# Reading a Helical Site on Cingulin

What does a glutamate ask of a binder when isoleucine, leucine and tyrosine lie close beside it? That residue gives this target site its character: a negative charge set in a largely greasy, aromatic surface.

The target, cingulin from *Streptococcus*: MGMNDSLEEKYKQDIMNIEKVEESLDFMRQDAFRKTDMMIEELLYYTRNQSSNELYPIIHQMNANVEEFNLYLINRIHRLQDEKEEITAKYRKELEQLEEERRKQKREENL

The starting binder, a nanobody: DVQLQASGGGSVQAGGSLRLSCVASQNLFSNDLMGWYRQVPGSQRERVALIYNGYAIYAGSVEGRFTISRDNAKNSIYLQMNNLKPEDSAVYYCRAMPDSSYWGQGTQVTVSS

Predicted complex (target, then binder):
Amino acid sequence: MGMNDSLEEKYKQDIMNIEKVEESLDFMRQDAFRKTDMMIEELLYYTRNQSSNELYPIIHQMNANVEEFNLYLINRIHRLQDEKEEITAKYRKELEQLEEERRKQKREENL
Amino acid sequence: DVQLQASGGGSVQAGGSLRLSCVASQNLFSNDLMGWYRQVPGSQRERVALIYNGYAIYAGSVEGRFTISRDNAKNSIYLQMNNLKPEDSAVYYCRAMPDSSYWGQGTQVTVSS
């Protein structure tokens, strides 16, 4: 396995690891909304024949809580996307350096 | 068992507006829970907006841009969608409680950049 293949394999593994975390965080976001919506629907359904005005502040707070959690997870995902960009820039710079060294050696062999 | 028909979808450029309609086969009461949901292929349905007895709750991603409303005389609910973004592209469904298993066919919204 050449140096370029080893560098590429490390890069792909680093990106894949980050993408697995991103996928897990995105699933957590969707699951939190699904569970919150189920609780809101059940609460409103079981109380639909009663005075419901007292429930609105509670339901509003439940929705606000899941939106706050969502914002927290979105911010974590954005930081992971920034990290992927940094890893990609580093990989490209290292690849350019290896190609330049290969070109220098090829020119020296031809002398 | 209430039958719901969603309509009003279509294609629009980003920044545009659409108004979705949902007509029920039977009379709706003001204390019924009604809502709009959307689904992108490969993802779970997500809540967009709920309306209960005059109160509305929105997903954070659409708050300030979308408005749910009800017209009991027309047996309908609506979703006014303003300042549309490509991320809003999905099939939109309306739903009535108490039967949480009924979703209908939905209406496609496509927002191009």

The glutamate is the target's E41, on a helix with I40, L44 and Y45. Further along the chain, Y56, I59, H60 and N63 add a second helical stretch, and R48 and N49 sit in a loop between the two. Residues are numbered sequentially along each chain, not by an antibody scheme. Structures and binding outcomes alike are computed here; none of them is a laboratory measurement.

The starting binder has no placement the model can trust, so the first comparisons come without reliable contacts. It serves as the first baseline.

## The second loop

With respect to the target, does the Y52→L variant of the binder bind more tightly than the baseline? Position 52 lies in the binder's second loop.

Prediction: no; binding is weaker, and the baseline stays. Leucine keeps the greasy character but gives up tyrosine's ring and hydroxyl. Neither version has a dependable placement, so the contacts cannot say which loss matters.

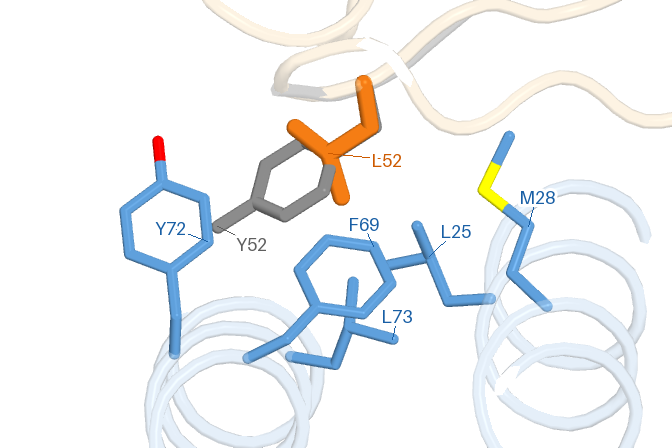
Y52→L, with the old side chain in gray, the new one in orange and target residues L25, M28, F69, Y72 and L73 in blue; the old binder is laid onto the new pose. These views use one predicted model apiece and draw its polar contacts as dashes; only those that persist from model to model count as bonds in the text.

Does Y52→I + N53→D + A56→P reduce binding to the target? All three changes sit in the second loop.

Prediction: yes, it reduces it, and the baseline stays. The set swaps an aromatic for a branched greasy residue, adds a negative charge and brings in a rigid proline. With no trustworthy contacts before or after, the drop cannot be assigned to any one of them.

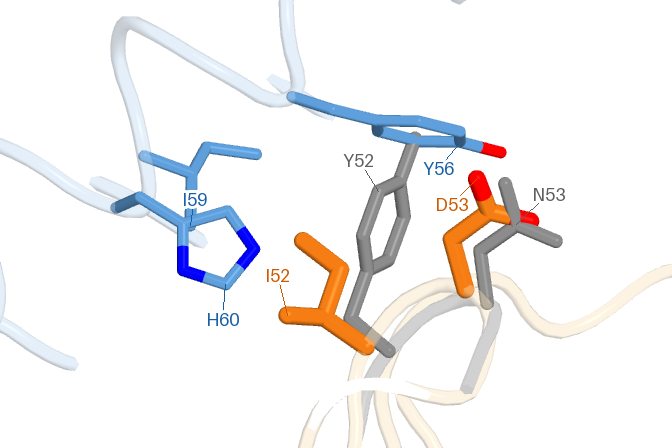
Y52→I and N53→D near target residues Y56, I59 and H60, with the old binder laid onto the new pose.

What happens to affinity for the target when I57→L is introduced into the binder?

Prediction: affinity rises, and this variant becomes the baseline. L57 now rests against the target's N63 in a placement the model can describe. Isoleucine and leucine are equally greasy and equal in size, so the difference probably lies in side-chain shape. I57 has no reliable contacts to compare.

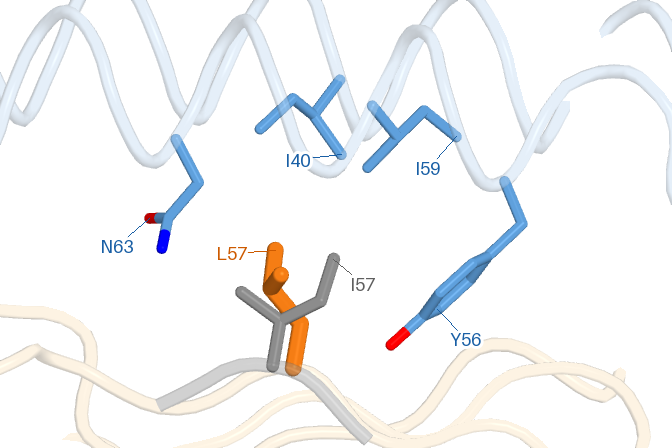
I57→L near target residues I40, Y56, I59 and N63.

Does the Y52→L + Y55→R variant bind the target more tightly than this new baseline?

Prediction: no; binding is far weaker, and the baseline stays. In the baseline, Y52 leans on the target's L44 and Y55 on its Y56. The variant has no reliable placement. Arginine puts a charge where one aromatic ring meets another, a likely handicap, but the two changes arrive together and their costs cannot be separated.

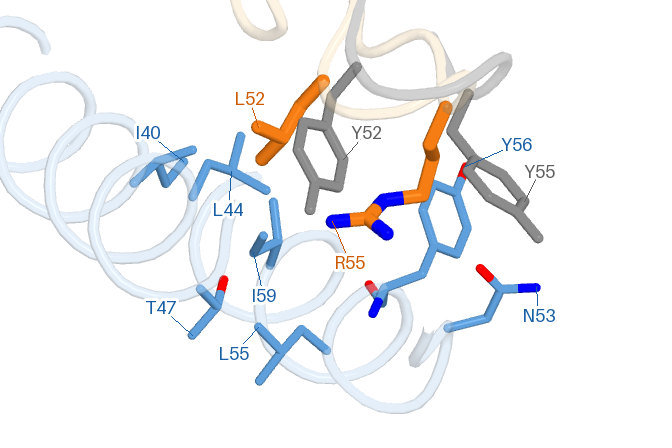
Y55→R and Y52→L near target residues I40, L44, T47, N53, L55, Y56 and I59, with the variant laid onto the earlier design's pose.

## The first loop and the middle of the second

Does L33→R reduce binding to the target? Position 33 is in the first loop, close to E41, so a positive charge might look inviting.

Prediction: yes, it reduces it sharply, and the baseline stays. L33 lies against both E41 and L44 of the target; with arginine, no trustworthy placement remains. The likely reason is that a charged side chain is a poor substitute for leucine's greasy contact with L44, even with an acid nearby.

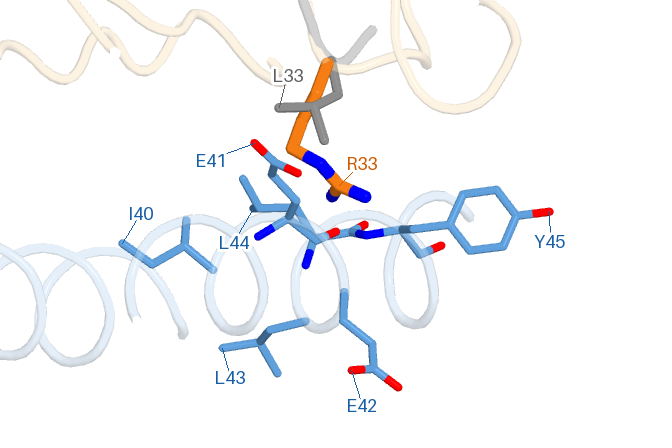
L33→R near target residues I40, E41, E42, L43, L44 and Y45, with the variant laid onto the earlier design's pose.

What happens to affinity for the target when Y55→L + L57→R is introduced into the binder?

Prediction: affinity falls steeply, and the baseline stays. Before the changes, Y55 sits against the target's Y56 and L57 against its N63. Afterward neither contact can be relied on. One change removes an aromatic ring and the other adds a charge in place of a greasy side chain; either could contribute.

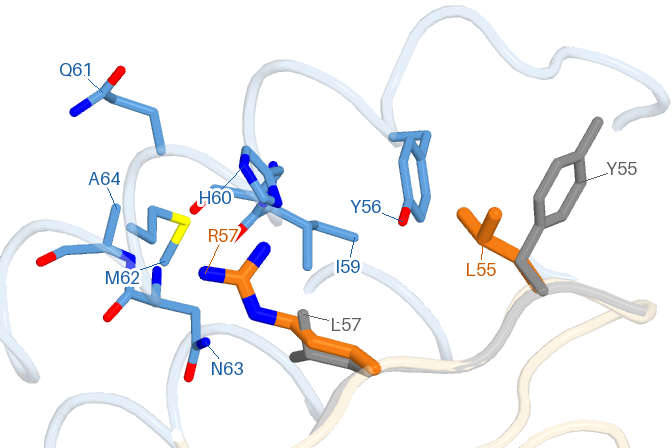
L57→R and Y55→L near target residues Y56, I59, H60, Q61, M62, N63 and A64, with the variant laid onto the earlier design's pose.

Does the Y55→F + A56→K variant bind the target more tightly than the baseline?

Prediction: yes, it binds more tightly, and it becomes the baseline. Y55 touches only Y56 on the target, while F55 reaches L44, Y56, I59 and H60. K56 merely grazes H60, where A56 has no lasting contact. Y52, itself unchanged, gains a hydrogen bond to the backbone of R48. Phenylalanine lacks tyrosine's polar hydroxyl, which plausibly suits this greasy patch, though the pair is tested only together.

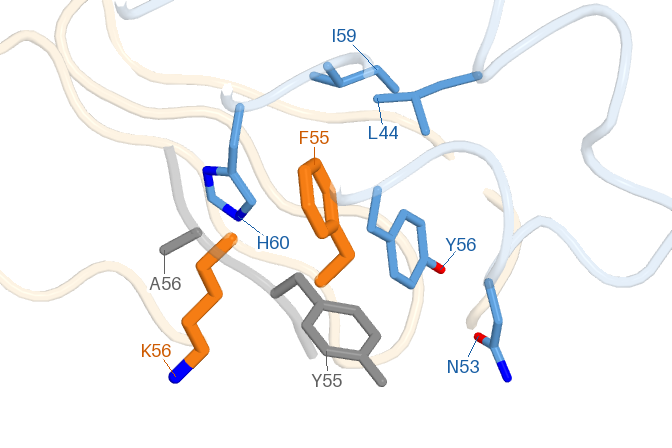
Y55→F and A56→K near target residues L44, N53, Y56, I59 and H60.

## The third loop and its neighbours

Does P98→L reduce binding to the target? Position 98 is in the third loop, beside the target's Y45.

Prediction: no, binding holds, with essentially no difference, and the baseline is kept. P98 lies against Y45; L98 instead makes a hydrogen bond to it through its own backbone. One contact seems to make up for the other.

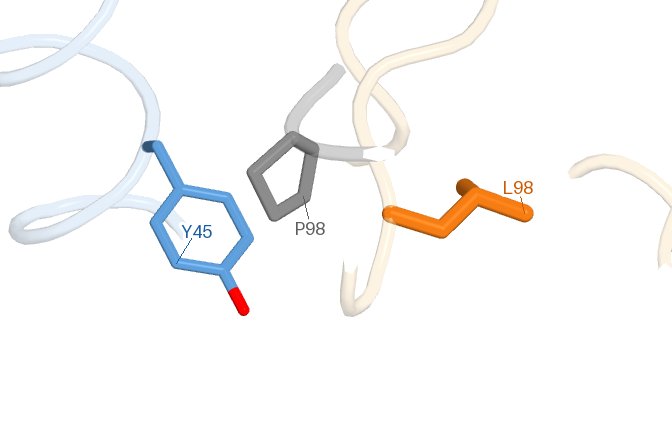
P98→L near target residue Y45, with the old binder laid onto the new pose.

What happens to affinity for the target when N31→W + Y52→W + P98→V, one change in each loop, is introduced into the binder?

Prediction: affinity falls, and the baseline stays. N31 gives up its hydrogen bond to the target's N49, and W31 only brushes M39. W52 leaves L44 and R48 for I58, Q61, M62 and N65, while V98 keeps no lasting contact. The binder shifts, and L33 and F55 both lose L44. Tryptophan's bulk may drive the shift, but three changes at once leave the cause open.

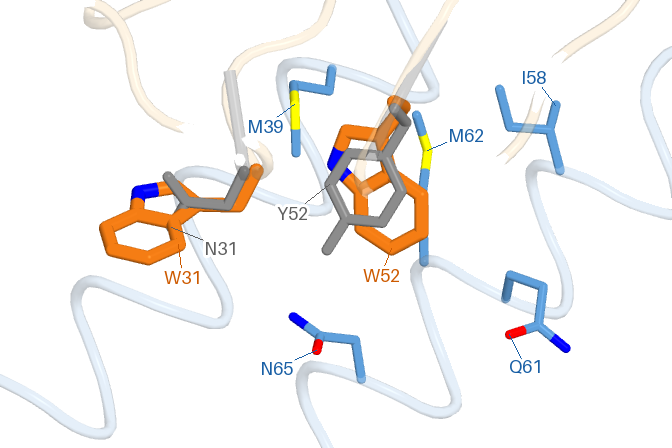
Y52→W and N31→W near target residues M39, I58, Q61, M62 and N65, with the old binder laid onto the new pose.

Does the S30→P variant, changed in the first loop, bind the target more tightly than the baseline?

Prediction: no, binding is essentially unchanged, and the baseline is kept. Neither S30 nor P30 has a lasting contact with the target, which fits the flat result.

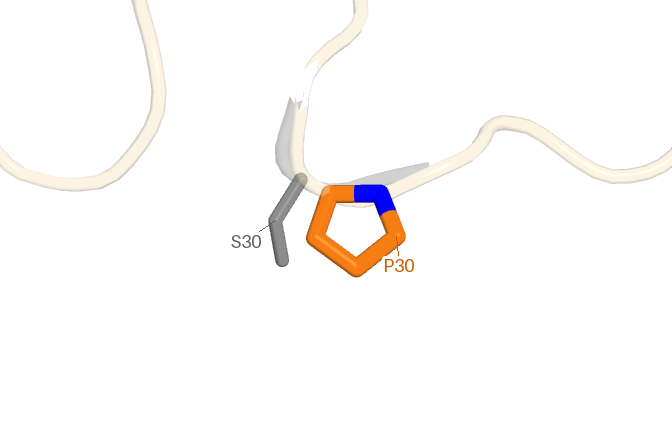
S30→P, with no target residue close enough to be drawn.

## Where the second and third loops work together

Does F55→Y + K56→R + Y58→R reduce binding to the target?

Prediction: yes, it reduces it, and the baseline stays. Y55 keeps the target's Y56 and I59 but loses L44 and H60. R56 has no lasting contact, and R58 no longer makes the backbone hydrogen bond that Y58 makes to N63. Restoring the hydroxyl at 55 may hurt, but the other two changes could share the cost.

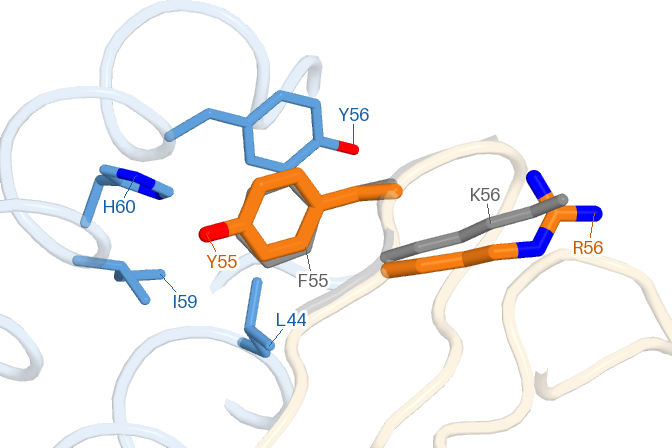
F55→Y and K56→R near target residues L44, Y56, I59 and H60.

What happens to affinity for the target when Y52→I + N53→D + P98→L is introduced into the binder?

Prediction: affinity rises, and this variant becomes the baseline. I52 still rests on L44 and R48 of the target, though tyrosine's hydrogen bond to the R48 backbone is gone. N31 now makes one there instead. D53 grazes Y56, L98 forms its backbone hydrogen bond to Y45, and M97 settles against Y45 too. Q44 of the binder loses a backbone hydrogen bond to Q30. P98→L alone is neutral, so the gain probably depends on the second-loop changes or on the combination.

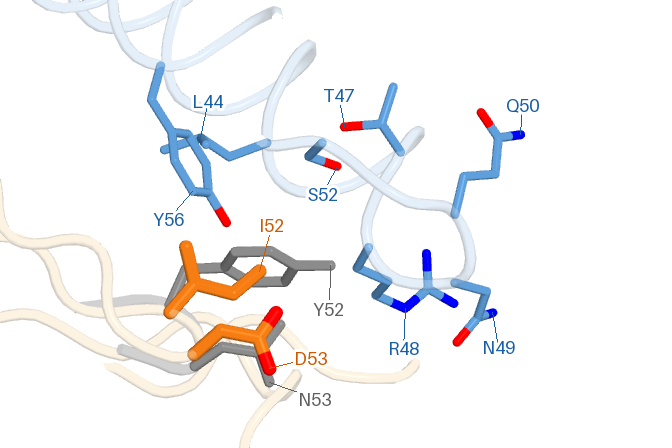
Y52→I and N53→D near target residues L44, T47, R48, N49, Q50, S52 and Y56.

Does the D53→N + R95→W variant bind the target more tightly than the new baseline?

Prediction: no; binding is weaker, and the baseline stays. R95, in the third loop, forms a salt bridge with E41. Tryptophan carries no charge to replace it and lies against L43 and Y46 in a different pose, where N53 hydrogen-bonds to Q61 and N65. Losing the charge pair is a likely cost, though D53→N may contribute.

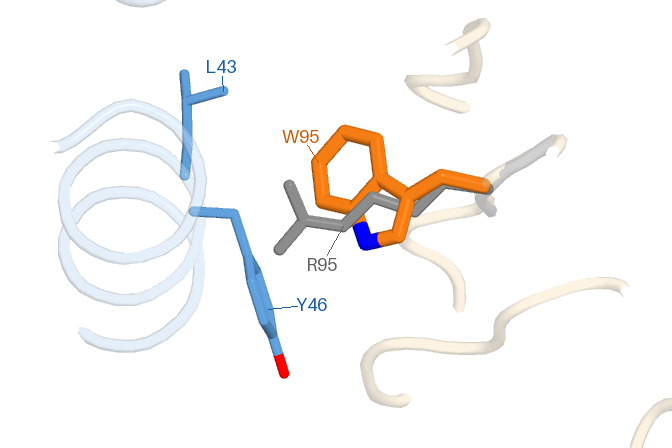
R95→W near target residues L43 and Y46, with the old binder laid onto the new pose.

Does L50→A + L57→I + A59→V, all in the second loop, reduce binding to the target?

Prediction: yes, it reduces it severely, and the baseline stays. L57 lies against I40, I59 and N63 of the target, while L50 lightly meets I40, E41 and L44, and A59 grazes E67. None of these contacts survives in a form the model trusts. Alanine offers less greasy surface than leucine, but the blame cannot be divided among the three.

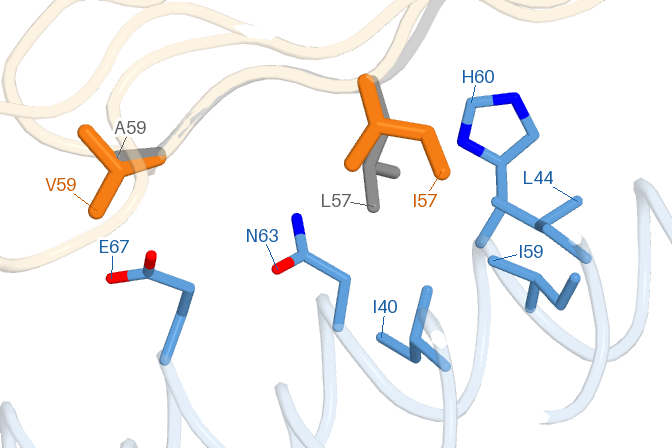
L57→I and A59→V near target residues I40, L44, I59, H60, N63 and E67, with the variant laid onto the earlier design's pose.

What happens to affinity for the target when K56→H + R95→N is introduced into the binder?

Prediction: affinity drops sharply, and the baseline stays. K56 has only a glancing contact with H60, whereas R95 holds the salt bridge to E41. Asparagine is neutral and cannot keep that charge pair, which is the likelier source of the loss, although the changes are not tested apart.

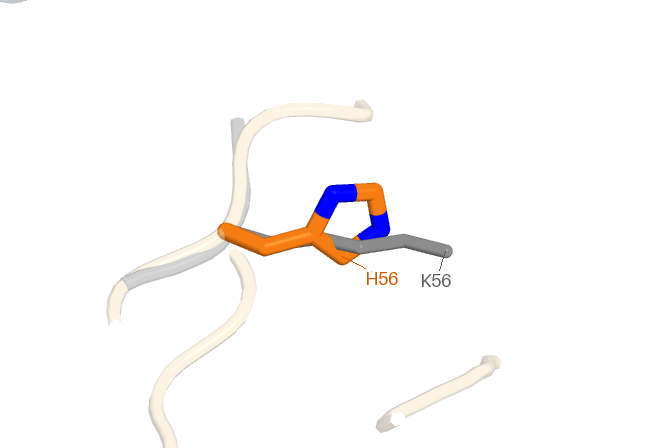
K56→H, with no target residue close enough to be drawn and the variant laid onto the earlier design's pose.

Does the L57→G variant bind the target more tightly than the baseline?

Prediction: no; binding is much weaker, and the baseline stays. Glycine has no side chain to cover I40, I59 and N63, and no reliable placement remains. With a single change, the predicted loss belongs to this position.

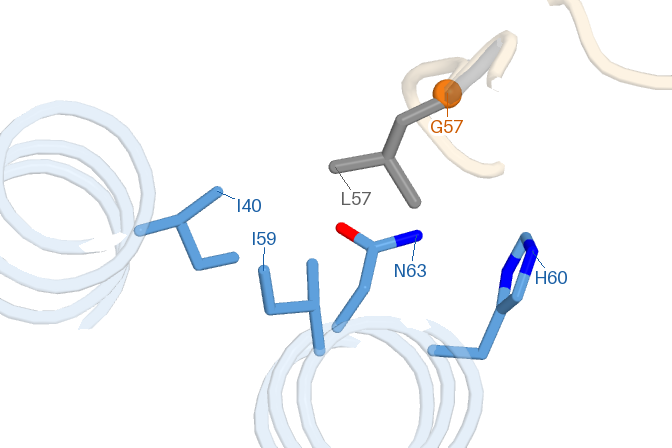
L57→G near target residues I40, I59, H60 and N63, with the variant laid onto the earlier design's pose.

Does A59→D reduce binding to the target?

Prediction: yes, it reduces it greatly, and the baseline stays. A59 sits lightly beside E67, and a second acid there would probably be repelled. In the model, D59 instead forms a salt bridge with the target's K90, in a different pose. That new charge pair does not rescue the predicted affinity.

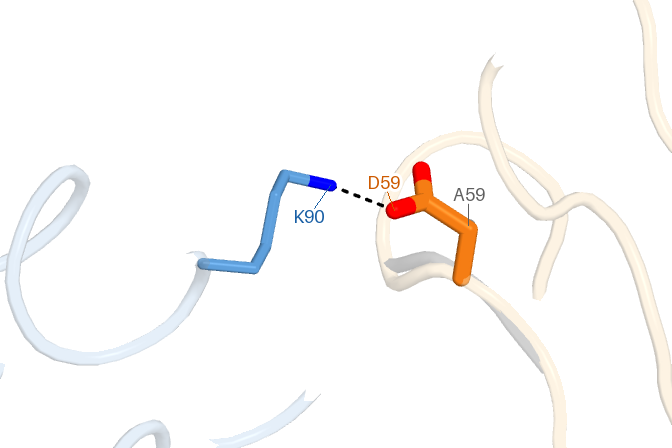
A59→D near target residue K90, with the old binder laid onto the new pose.

What happens to affinity for the target when F55→L is introduced into the binder?

Prediction: affinity falls, and the baseline stays. F55 covers L44, Y56, I59 and H60; L55 ends up against N17, I18 and V21 in a different pose. Leucine is greasy but has no ring, so aromaticity probably matters here.

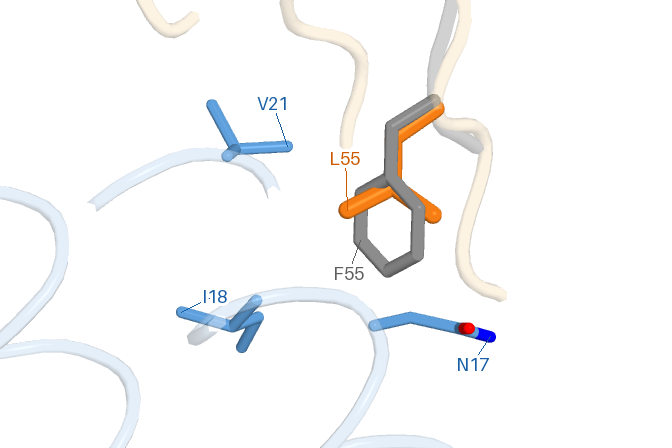
F55→L near target residues N17, I18 and V21, with the old binder laid onto the new pose.

## The whole interface

The best design is therefore the variant that brings in Y52→I + N53→D + P98→L, on top of I57→L and Y55→F + A56→K. Its predicted binding is far stronger than the starting binder's, and the model has moderate confidence in its interface.

The final binder: DVQLQASGGGSVQAGGSLRLSCVASQNLFSNDLMGWYRQVPGSQRERVALIIDGFKLYAGSVEGRFTISRDNAKNSIYLQMNNLKPEDSAVYYCRAMLDSSYWGQGTQVTVSS

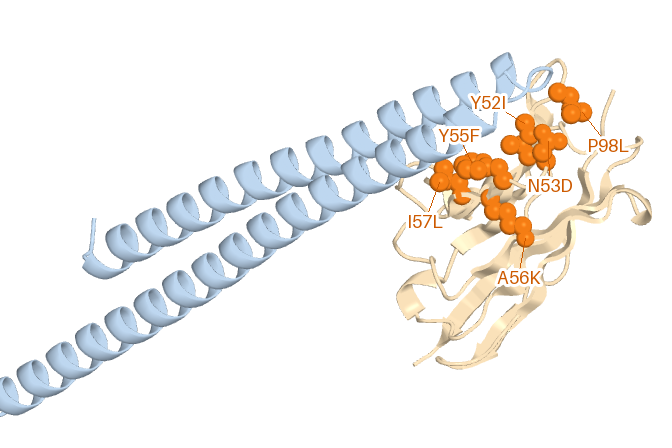
The whole final complex, with the target in pale blue, the binder in pale orange and the side chains that differ from the start as orange spheres.

What, then, does this target want from a binder? The predictions favor a greasy second loop over L44, Y56 and I59. Position 55 favors an aromatic side chain, with phenylalanine ahead of tyrosine as far as the grouped changes can show. Position 57 favors leucine: glycine fails alone, and arginine and isoleucine fail in company. At 52, isoleucine does well only in the final combination, so its own value is unsettled. Position 59 favors small, uncharged alanine; aspartate is clearly disfavored, and valine is tested only within a losing group.

In the first loop, L33 should stay greasy, even beside E41. The positive charge that E41 favors comes from R95 in the third loop, since both variants lacking it are predicted to weaken, each with a second change present. The binder's unchanged R47 makes a similar charge pair with the target's D37. Position 98 tolerates proline or leucine, and position 30 tolerates the one change tried.

What the predictions advise against is a charge placed in the greasy contacts, or a lost ring at 55. A new contact is not enough by itself: several weaker variants gain one only by moving away from this site.